# Nanobody design against a CarD family regulator

Target, a CarD family transcriptional regulator from Lachnospiraceae (possibly a single domain): MFQIGDYVVKPATGVCRVENILHLDLSKADKNRLYYLLIPSDHAGEKIYVPVDSSAIKIRKAMTKEEAEALIRKIPQIEETWIRNDKEREQQYKTVIRSGEPESLIGMIKSLYLRKKRRLESGKKNTTIDEHYYRQAENQLYAELGIALGKNQEDVFGLIAEACRA

Starting nanobody, numbered sequentially along the chain: QVQLVESGGGSAQPGGSLRLSCAVSGSIYADSYMGWFRQAPGKQRELVARINNEDGSTNYADSVKGRFTISRDNGWNTVYLQSNSLKPEDSAVYYCNVQIDLDDDDTIYDYWGQGTQVTVSS

A model of the two together, with the target as the first chain:
């Protein structure tokens, strides 16, 4: 399915590189299974071993350059995710992060940006919870887009910000 | 995401003692294997001691048996390596290692600390 050297996305973790495909001699591992060894792009000291045969895992290949460019062009048409109930908002943020779906992450980022803007305009600060999830969604998505586009995260941030203003 | 906090390294005289500690996030502690590996210059990283936090069983390298003791404090989610009767050949960078299966998808996370220098003077 995936090959050594592929970039993949593990939801909540973000973009990883497939470093190896191997049987494991680790105490927690089933020695008869094959595992992907994933190395996260921005997590020092972490190795992630994912069974090749697991159906419960929502790992996907990272976007191609063409897919990333298409996503950016689509941003003005992606609807913000609005949730009126404060209790349910955090749960929805978690759900979107766990999905790892780029359009859903964009919708969440757009809504968090607009919510921050409205709060600042009314003399309030952005909430700690909103800031946490905003950063998490940005880090996950912008790292993937940077890999796909061959750009650093600051350049990606600029591209997304311009697309959101269109 | 797992947070892993190492402490306790430093210098000792031959025959002296040092105590290393490694703490992890509470939610993952009980199902983890925790321990230390060490790496001296020009050598491969080797297991020193490991404890299975599920059942308390331990495993030691032959070179440290009887001198090093791995133990745990479940109240602080911390594992300790008490390193007695230190020898110059114990000098190395000691890395805390944590292995755990998180999530119900059989994913295994293998975490490594930044390492702490242990130096035993001759």
């Amino acid at each position: 399915m995936f090959q050594i050297g592929d970039y993949v996305v593990k939801p909540a973790t973000g973009v990883c590189r497939v470093e190896n495909i191997l049987h494991l001699d680790l105490s927690k591992a089933d020695k008869n299974r094959l595992y992907y060894l994933l190395i996260p792009s921005d997590h020092a000291g972490e190795k992630i071993y994912v069974p090749v045969d697991s159906s419960a895992i929502k790992i996907r290949k990272a976007m191609t350059k063409e897919e990333a460019e298409a996503l950016i062009r689509k941003i003005p048409q992606i609807e913000e995710t609005w949730i009126r109930n404060d209790k349910e908002r955090e749960q929805q943020y978690k759900t979107v992060i766990r999905s790892g779906e780029p359009e859903s992450l964009i919708g969440m980022i757009k809504s968090l940006y607009l919510r921050k803007k409205r709060r600042l305009e009314s003399g309030k600060k952005n909430t700690t919870i909103d800031e946490h999830y905003y950063r998490q969604a940005e880090n996950q998505l912008y790292a993937e887009l940077g890999i796909a586009l061959g750009k650093n995260q600051e350049d990606v941030f600029g591209l997304i910000a311009e697309a959101c203003r269109a | 995401q797992v947070q892993l906090v190492e402490s306790g390294g430093g210098s000792a005289q031959p025959g002296g003692s040092l105590r290393l500690s490694c703490a992890v996030s509470g939610s993952i502690y009980a199902d983890s294997y925790m321990g230390w590996f060490r790496q001296a210059p020009g050598k491969q990283r080797e297991l020193v001691a490991r404890i299975n936090n599920e059942d308390g069983s331990t495993n030691y390298a032959d070179s440290v048996k009887g001198r090093f003791t791995i133990s745990r404090d479940n109240g602080w989610n911390t594992v300790y390596l008490q390193s007695n009767s230190l020898k110059p050949e114990d000098s190395a960078v000691y890395y805390c290692n944590v292995q755990i299966d998180l999530d119900d998808d059989d994913t295994i996370y293998d975490y490594w600390g930044q390492g702490t220098q242990v130096t035993v003077s001759s």

Every structure and binding outcome here was predicted by modelling, not measured.

## Trial 1

The starting design, as the first template, received p.Asp105Leu and p.Tyr111Asn in CDR3. Asp105 had made a backbone hydrogen bond to target Ser54 and rested against Ile57, while Tyr111 lay against target Glu46. Computationally, the variant bound comparably to the template and was not kept. Asn111 still met Glu46, but Leu105 only grazed its target loop. Elsewhere, binder Asp101 reached target Lys28 and binder Asp103 lost its salt bridge to Lys10, so gains and losses may have cancelled.

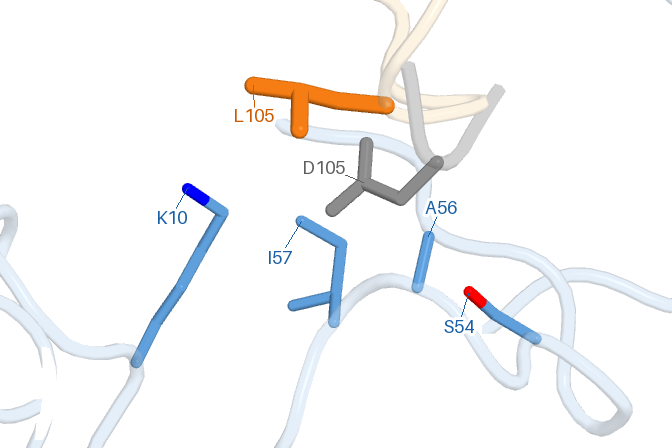
The p.Asp105Leu change near target Ser54, Ala56 and Ile57, with the old side chain gray, the new one orange and target residues blue. The close-ups each come from a single predicted structure, whose polar contacts are dashed; the text goes by what most predictions agree on, which may be fewer bonds.

## Trial 2

The CDR3 changes p.Asp103Pro and p.Asp105Thr replaced the salt-bridge partner of target Lys10 and the residue touching Ser54 and Ile57. The pair appeared to boost predicted binding and became the template. Pro103 had no steady target contact, and Thr105 kept only Ile57. Binder Asp101 and Tyr109 gained contact with target Lys28 and Glu46, respectively, while binder Ile108 left Lys28 and Tyr35. Proline may have stiffened the loop, or thinning its run of aspartates may have eased internal repulsion, but neither change was tested alone.

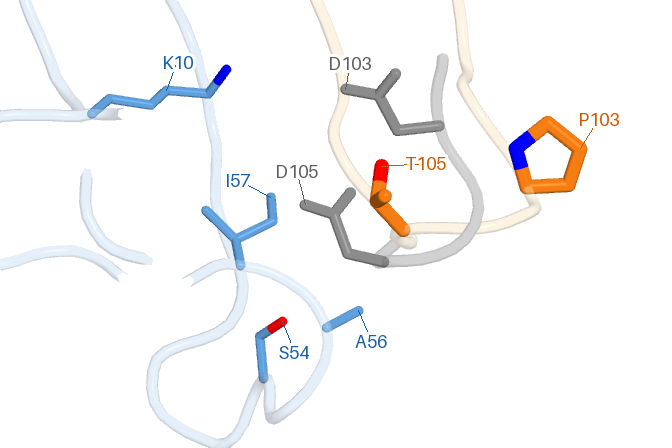
The p.Asp103Pro and p.Asp105Thr changes with target Lys10, Ser54 and Ile57.

## Trial 3

This trial combined p.Tyr33Asp in CDR1 with p.Asp106Ser, p.Thr107Val and p.Ile108Asp in CDR3. Tyr33 had touched target Lys28, Asp106 had paired with Arg33, and Thr107 had skimmed the Ile48–Val50 strand. Ile108 had contacted target Ala29 and Tyr49, bonding backbone to backbone with the latter. Against the template, the set was predicted to leave a far poorer binder, with no reliable placement on the target. A carboxylate in the nonpolar setting of Ile108 was one plausible cause among several.

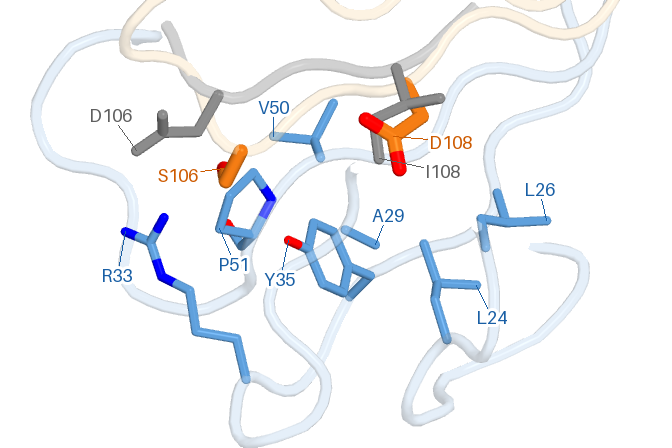
The p.Ile108Asp and p.Asp106Ser changes, laid onto the template's pose, near target Leu26, Ala29, Arg33 and Tyr35.

## Trial 4

The changes p.Ile108Phe and p.Tyr111Ser altered the CDR3 contact with target Ala29 and Tyr49 and the tyrosine that now hydrogen-bonded to target Glu46. Their effect was to reduce predicted binding, and the docking became uncertain. The phenyl ring may have been too large for the isoleucine's space, or serine too short to reach Glu46.

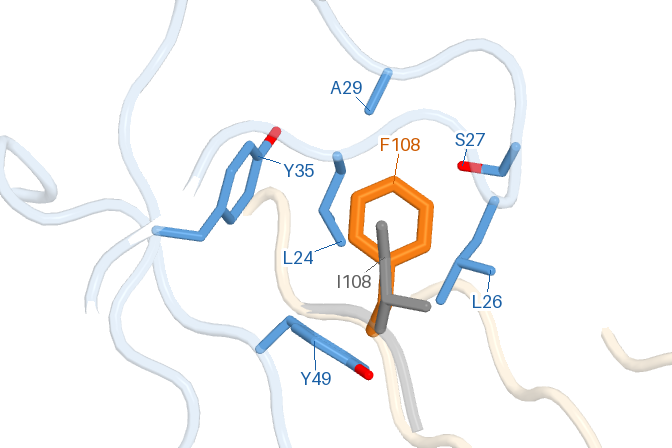
The p.Ile108Phe change among target Leu26, Ala29, Tyr35 and Tyr49.

## Trial 5

The single change p.Tyr109Lys replaced a CDR3 residue that hydrogen-bonded to target Lys10 and lay against Glu46 and Ile48. In this variant, predicted recognition of the target was poorer, and no dependable complex emerged. A positive charge probably sat badly beside Lys10 and the hydrophobic Ile48, even with Glu46 nearby.

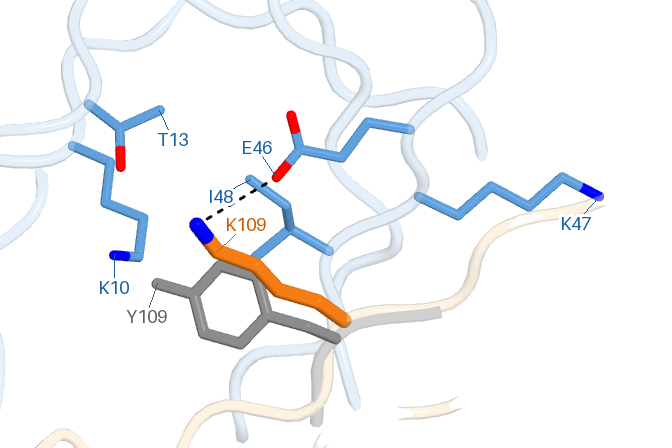
The p.Tyr109Lys change beside target Lys10, Glu46 and Ile48.

## Trial 6

In CDR3, p.Thr107Arg replaced a small residue in light contact with target Ile48, Tyr49, Val50 and Ile57. Given this change, the binder was expected to bind far worse, and its position was unresolved. A long, charged side chain probably could not fit against this largely nonpolar patch near target Lys10.

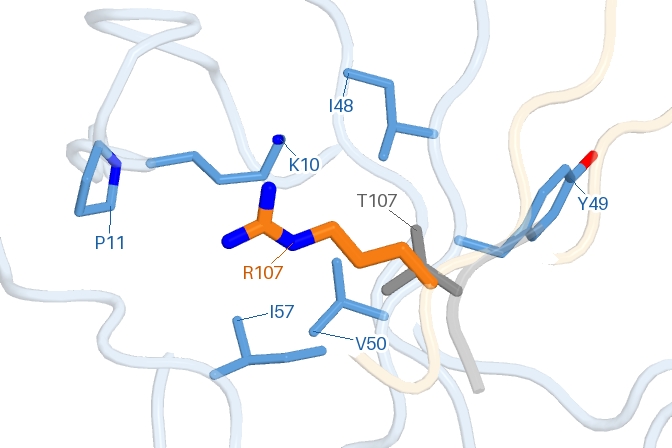
The p.Thr107Arg change near target Lys10, Ile48, Val50 and Ile57.

## Trial 7

Here p.Arg50Gln and p.Glu54Trp in CDR2 accompanied p.Asp110Lys and p.Tyr111Met in CDR3. Arg50 and Glu54 had brushed target Ser27 and Lys28, respectively. Asp110 had shared a backbone hydrogen bond with target Lys47, and Tyr111 had bonded to Glu46. Computationally, the variant compared very unfavorably with the template and lacked a trustworthy binding mode. Removing acids near two target lysines, and placing a lysine beside one of them, may have spoiled the charge match, though no change was isolated.

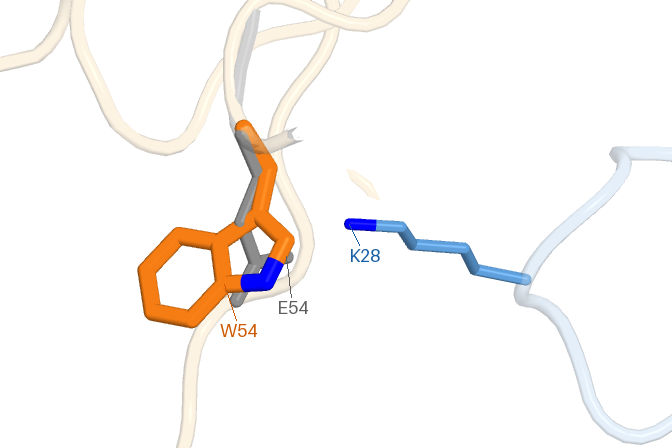
The p.Glu54Trp change, laid onto the template's pose, beside target Lys28.

## Trial 8

The change p.Tyr109Phe removed only the hydroxyl from the CDR3 tyrosine that contacted target Lys10, Glu46 and Ile48. It appeared to compromise predicted binding severely, leaving the complex ill defined. A rigid ring may have been a poor neighbor for the charged Lys10 and Glu46 once it had no polar tip, although the contacts did not explain so large a drop.

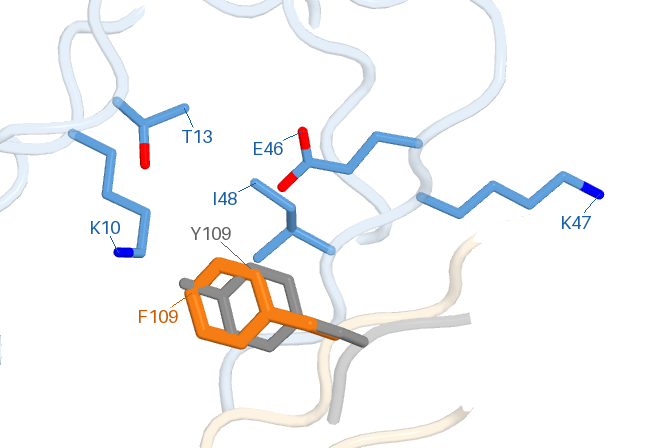
The p.Tyr109Phe change with target Lys10, Glu46 and Ile48.

## Trial 9

With p.Asp106Tyr, an aromatic ring replaced the CDR3 acid that formed a salt bridge with target Arg33 and touched Pro51. Against the template, this was predicted to leave a much poorer binder, which could not be placed with confidence. The ring may have crowded the space between Arg33 and Pro51; this trial alone could not separate added bulk from lost charge.

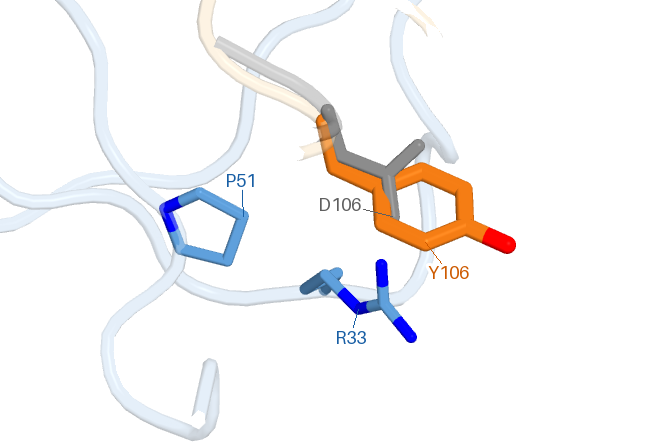
The p.Asp106Tyr change near target Arg33 and Pro51.

## Trial 10

The change p.Tyr109Met put a flexible side chain at the CDR3 position facing target Lys10, Glu46 and Ile48. It left predicted binding essentially as it was, and the template stayed. Met109 kept only the Ile48 contact, while binder Asp31 gained a salt bridge to target Lys28, and binder Asp110 and Trp112 settled against Lys47. The hydrogen bond to Lys10 was therefore not indispensable. Methionine, being uncharged and pliable, perhaps covered Ile48 without the drawbacks of lysine or phenylalanine.

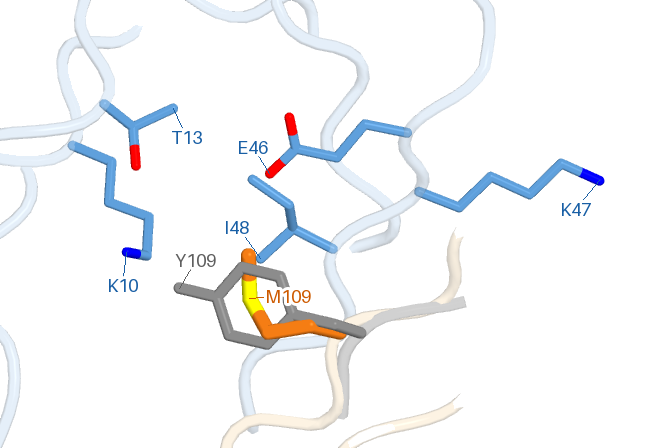
The p.Tyr109Met change with target Lys10, Lys47 and Ile48.

## Trial 11

This trial joined p.Asp31Thr in CDR1 to p.Thr107Gly, p.Tyr109Phe and p.Tyr111Arg in CDR3. Asp31 had lightly touched target Lys28 and Thr107 the Ile48–Val50 strand, while the tyrosines had hydrogen-bonded to target Lys10 and Glu46. In the variant, predicted recognition was poorer and the binding geometry was uncertain. Phe109 had already fared badly alone and was a likely contributor; the other effects could not be separated.

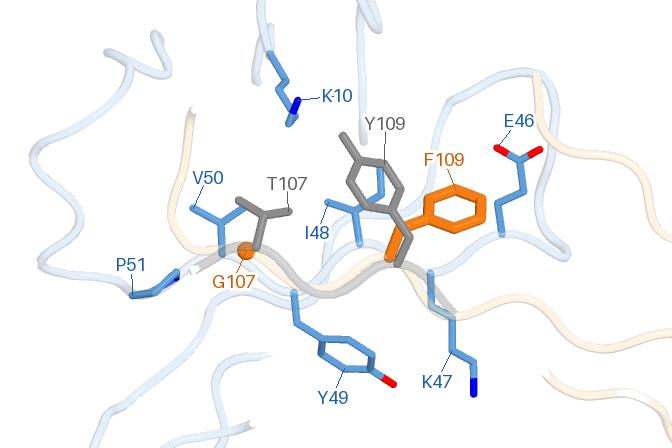
The p.Tyr109Phe and p.Thr107Gly changes along target Lys10, Glu46, Ile48 and Val50.

## Trial 12

The changes were p.Tyr33Leu in CDR1, p.Arg50Asp in CDR2, and p.Tyr109Pro and p.Tyr111Leu in CDR3. Tyr33 had leaned on target Lys28, Arg50 had grazed Ser27, and the CDR3 tyrosines had bonded to Lys10 and Glu46. With this set, the binder was expected to bind far worse, and no credible docking was found. Among the possible causes, proline may have distorted the stretch whose backbone paired with target Lys47 and Tyr49.

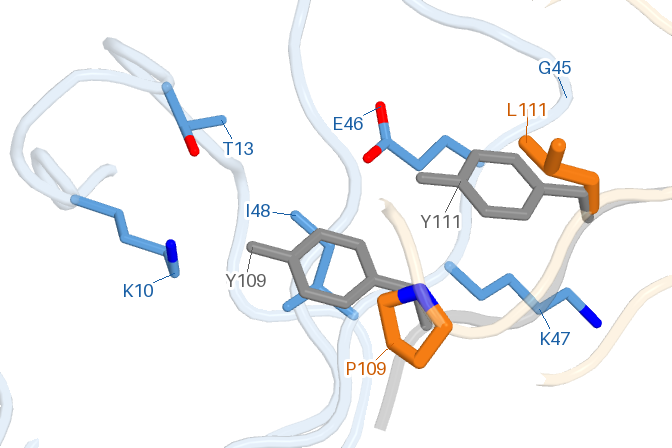
The p.Tyr109Pro and p.Tyr111Leu changes, laid onto the template's pose, by target Lys10, Glu46, Lys47 and Ile48.

## Trial 13

In CDR3, p.Asp101Phe replaced an acid that rested against target Lys28 without forming a salt bridge. Computationally, the variant bound far more favorably than the template and took its place. Phe101 also lay against Lys28, where a ring probably covered the lysine's hydrocarbon stem better than a carboxylate had. In CDR1, Asp31 gained a salt bridge to Lys28 and Tyr33 a hydrogen bond to target Ser27. Binder Asp110 gained contact with target Lys47, while Tyr109 slipped off Glu46.

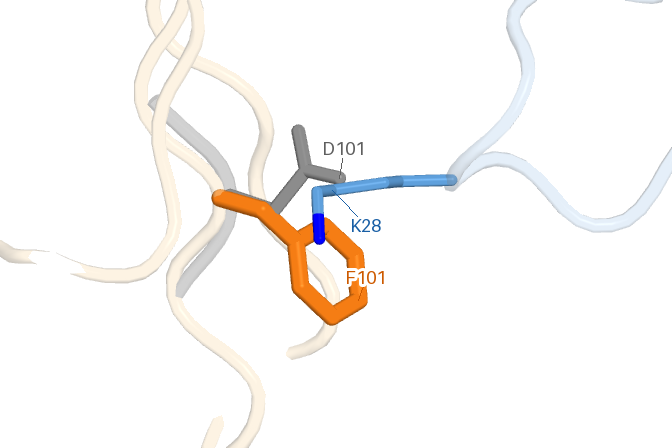
The p.Asp101Phe change beside target Lys28.

## Trial 14

The change p.Asp106Gly removed the CDR3 side chain that paired with target Arg33 and touched Pro51. It appeared neutral for predicted binding and was not adopted. Gly106 made only glancing contact with target Arg33, Tyr35, Tyr49 and Pro51, and binder Thr105 lost touch with Ala56. The salt bridge thus seemed to contribute little, suggesting that bulk had been the problem with tyrosine here.

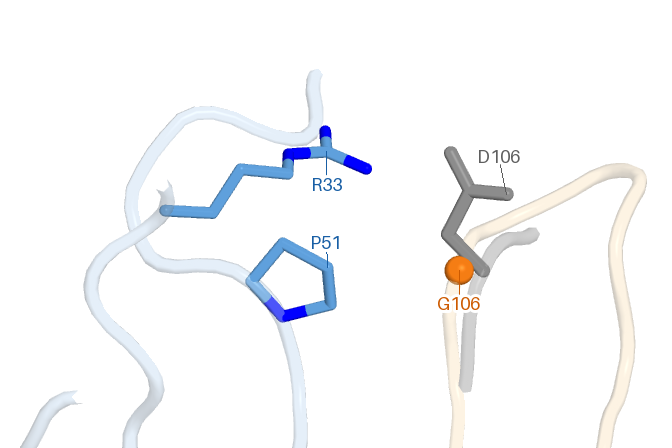
The p.Asp106Gly change near target Arg33 and Pro51.

## Trial 15

This trial combined p.Ala30Arg in CDR1, p.Asn52Asp in CDR2, and p.Gln99Ile and p.Asp110Glu in CDR3. Ala30 and Asn52 had lacked steady target contacts, and Gln99 had just reached target Leu26. Asp110 had touched target Lys47 and Tyr49, with a backbone bond to the former. Against the template, the set was predicted to give a better binder, and it was carried forward.

Asp52 formed a salt bridge with target Lys28, and Ile99 settled against Leu26, as did Phe101. Glu110 kept the backbone bond and added a hydrogen bond to target Tyr49, while Arg30 stayed unengaged. Binder Ile108 traded target Leu26 and Ala29 for Tyr35. Charge pairing, hydrophobic cover and the longer acid's reach could each have helped, but none earned separate credit.

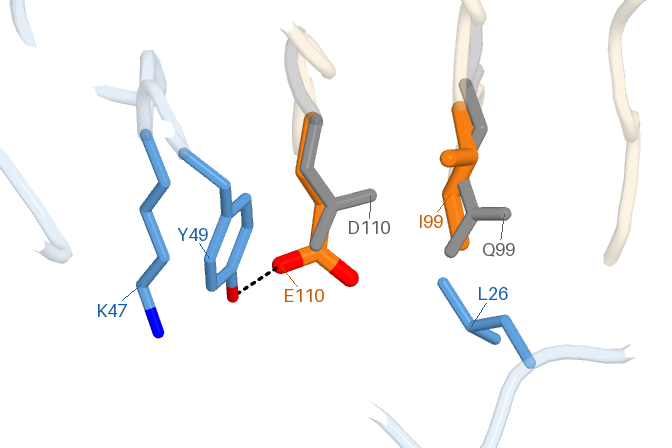
The p.Asp110Glu and p.Gln99Ile changes with target Leu26, Lys47 and Tyr49.

## Trial 16

The change p.Asp106Glu lengthened the CDR3 acid that lay against target Arg33 and paired with its charge. It left predicted binding about where it was, so the template stood. Glu106 retained the salt bridge, and its flexible chain probably fitted where a ring had not.

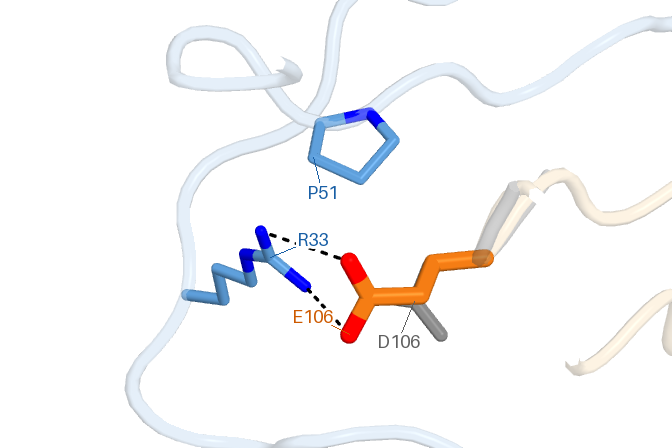
The p.Asp106Glu change near target Arg33 and Pro51.

## Trial 17

Here p.Asp52Gly in CDR2 came with p.Phe101Ala, p.Asp104Phe and p.Tyr109Leu in CDR3. Asp52 had paired with target Lys28, Phe101 had covered Leu26 and Lys28, and Asp104 had brushed Ala56. Tyr109 had contacted target Lys10, Glu46 and Ile48. In this variant, predicted recognition was far poorer. Gly52 and Ala101 had no stable contacts, Phe104 still only brushed Ala56, and Leu109 kept just Ile48. Binder Glu54 also lost a salt bridge to Lys28. Dismantling the cluster around that lysine was a likely cause, though the changes were not tested separately.

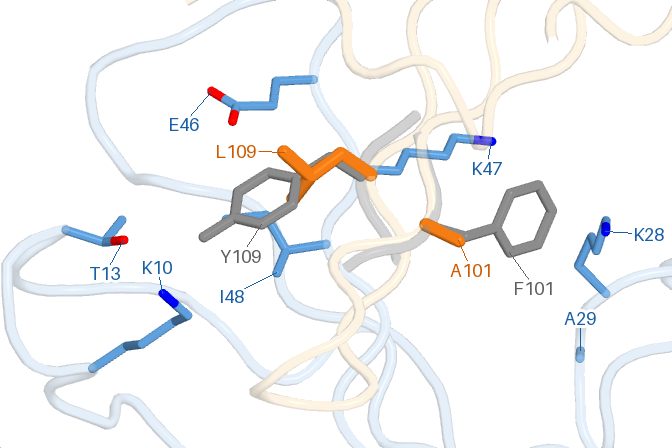
The p.Tyr109Leu and p.Phe101Ala changes with target Lys10, Lys28, Glu46 and Ile48.

## What the predictions favored

The best design came from trial 15. It carried p.Ala30Arg, p.Asn52Asp, p.Gln99Ile, p.Asp101Phe, p.Asp103Pro, p.Asp105Thr and p.Asp110Glu, and was predicted to bind far better than the start, with a confidently modelled interface.

Final sequence: QVQLVESGGGSAQPGGSLRLSCAVSGSIYRDSYMGWFRQAPGKQRELVARIDNEDGSTNYADSVKGRFTISRDNGWNTVYLQSNSLKPEDSAVYYCNVIIFLPDTDTIYEYWGQGTQVTVSS

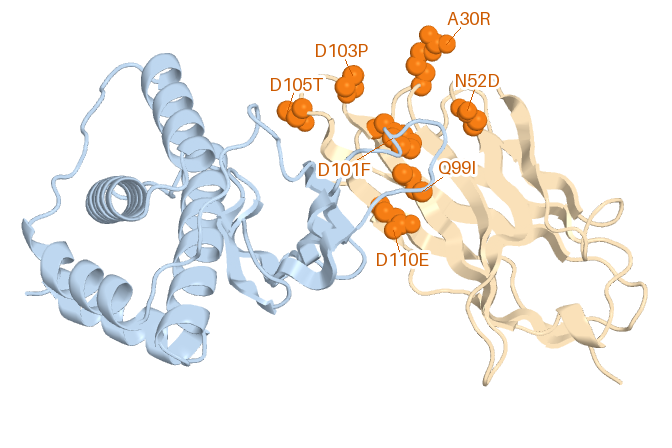
The final complex, with the target pale blue, the binder pale orange and side chains that differ from the start as orange spheres.

The predictions favored a binder that enclosed the target's Leu26–Lys28 loop. Phenylalanine at binder position 101 gave the only large gain traced to a single change. Around it, the binder's Asp31, Asp52 and Glu54 paired with Lys28, Tyr33 bonded to Ser27, and Ile99 covered Leu26.

They also favored keeping the backbone pairing of binder Ile108, Glu110 and Trp112 with target Tyr49, Lys47 and Gly45. Along this stretch, the best design had a branched hydrophobe at 108, an acid at 110, and tyrosines at 109 and 111 bonding to target Lys10 and Glu46. Methionine was tolerated at 109, as were glycine and glutamate at 106.

The substitutions to avoid, each predicted to weaken binding on its own, were tyrosine at 106, arginine at 107, and lysine or phenylalanine at 109. Proline within the paired stretch, aspartate or phenylalanine at 108, and stripping the contacts around target Lys28 were also disfavored, but only in combination with other changes.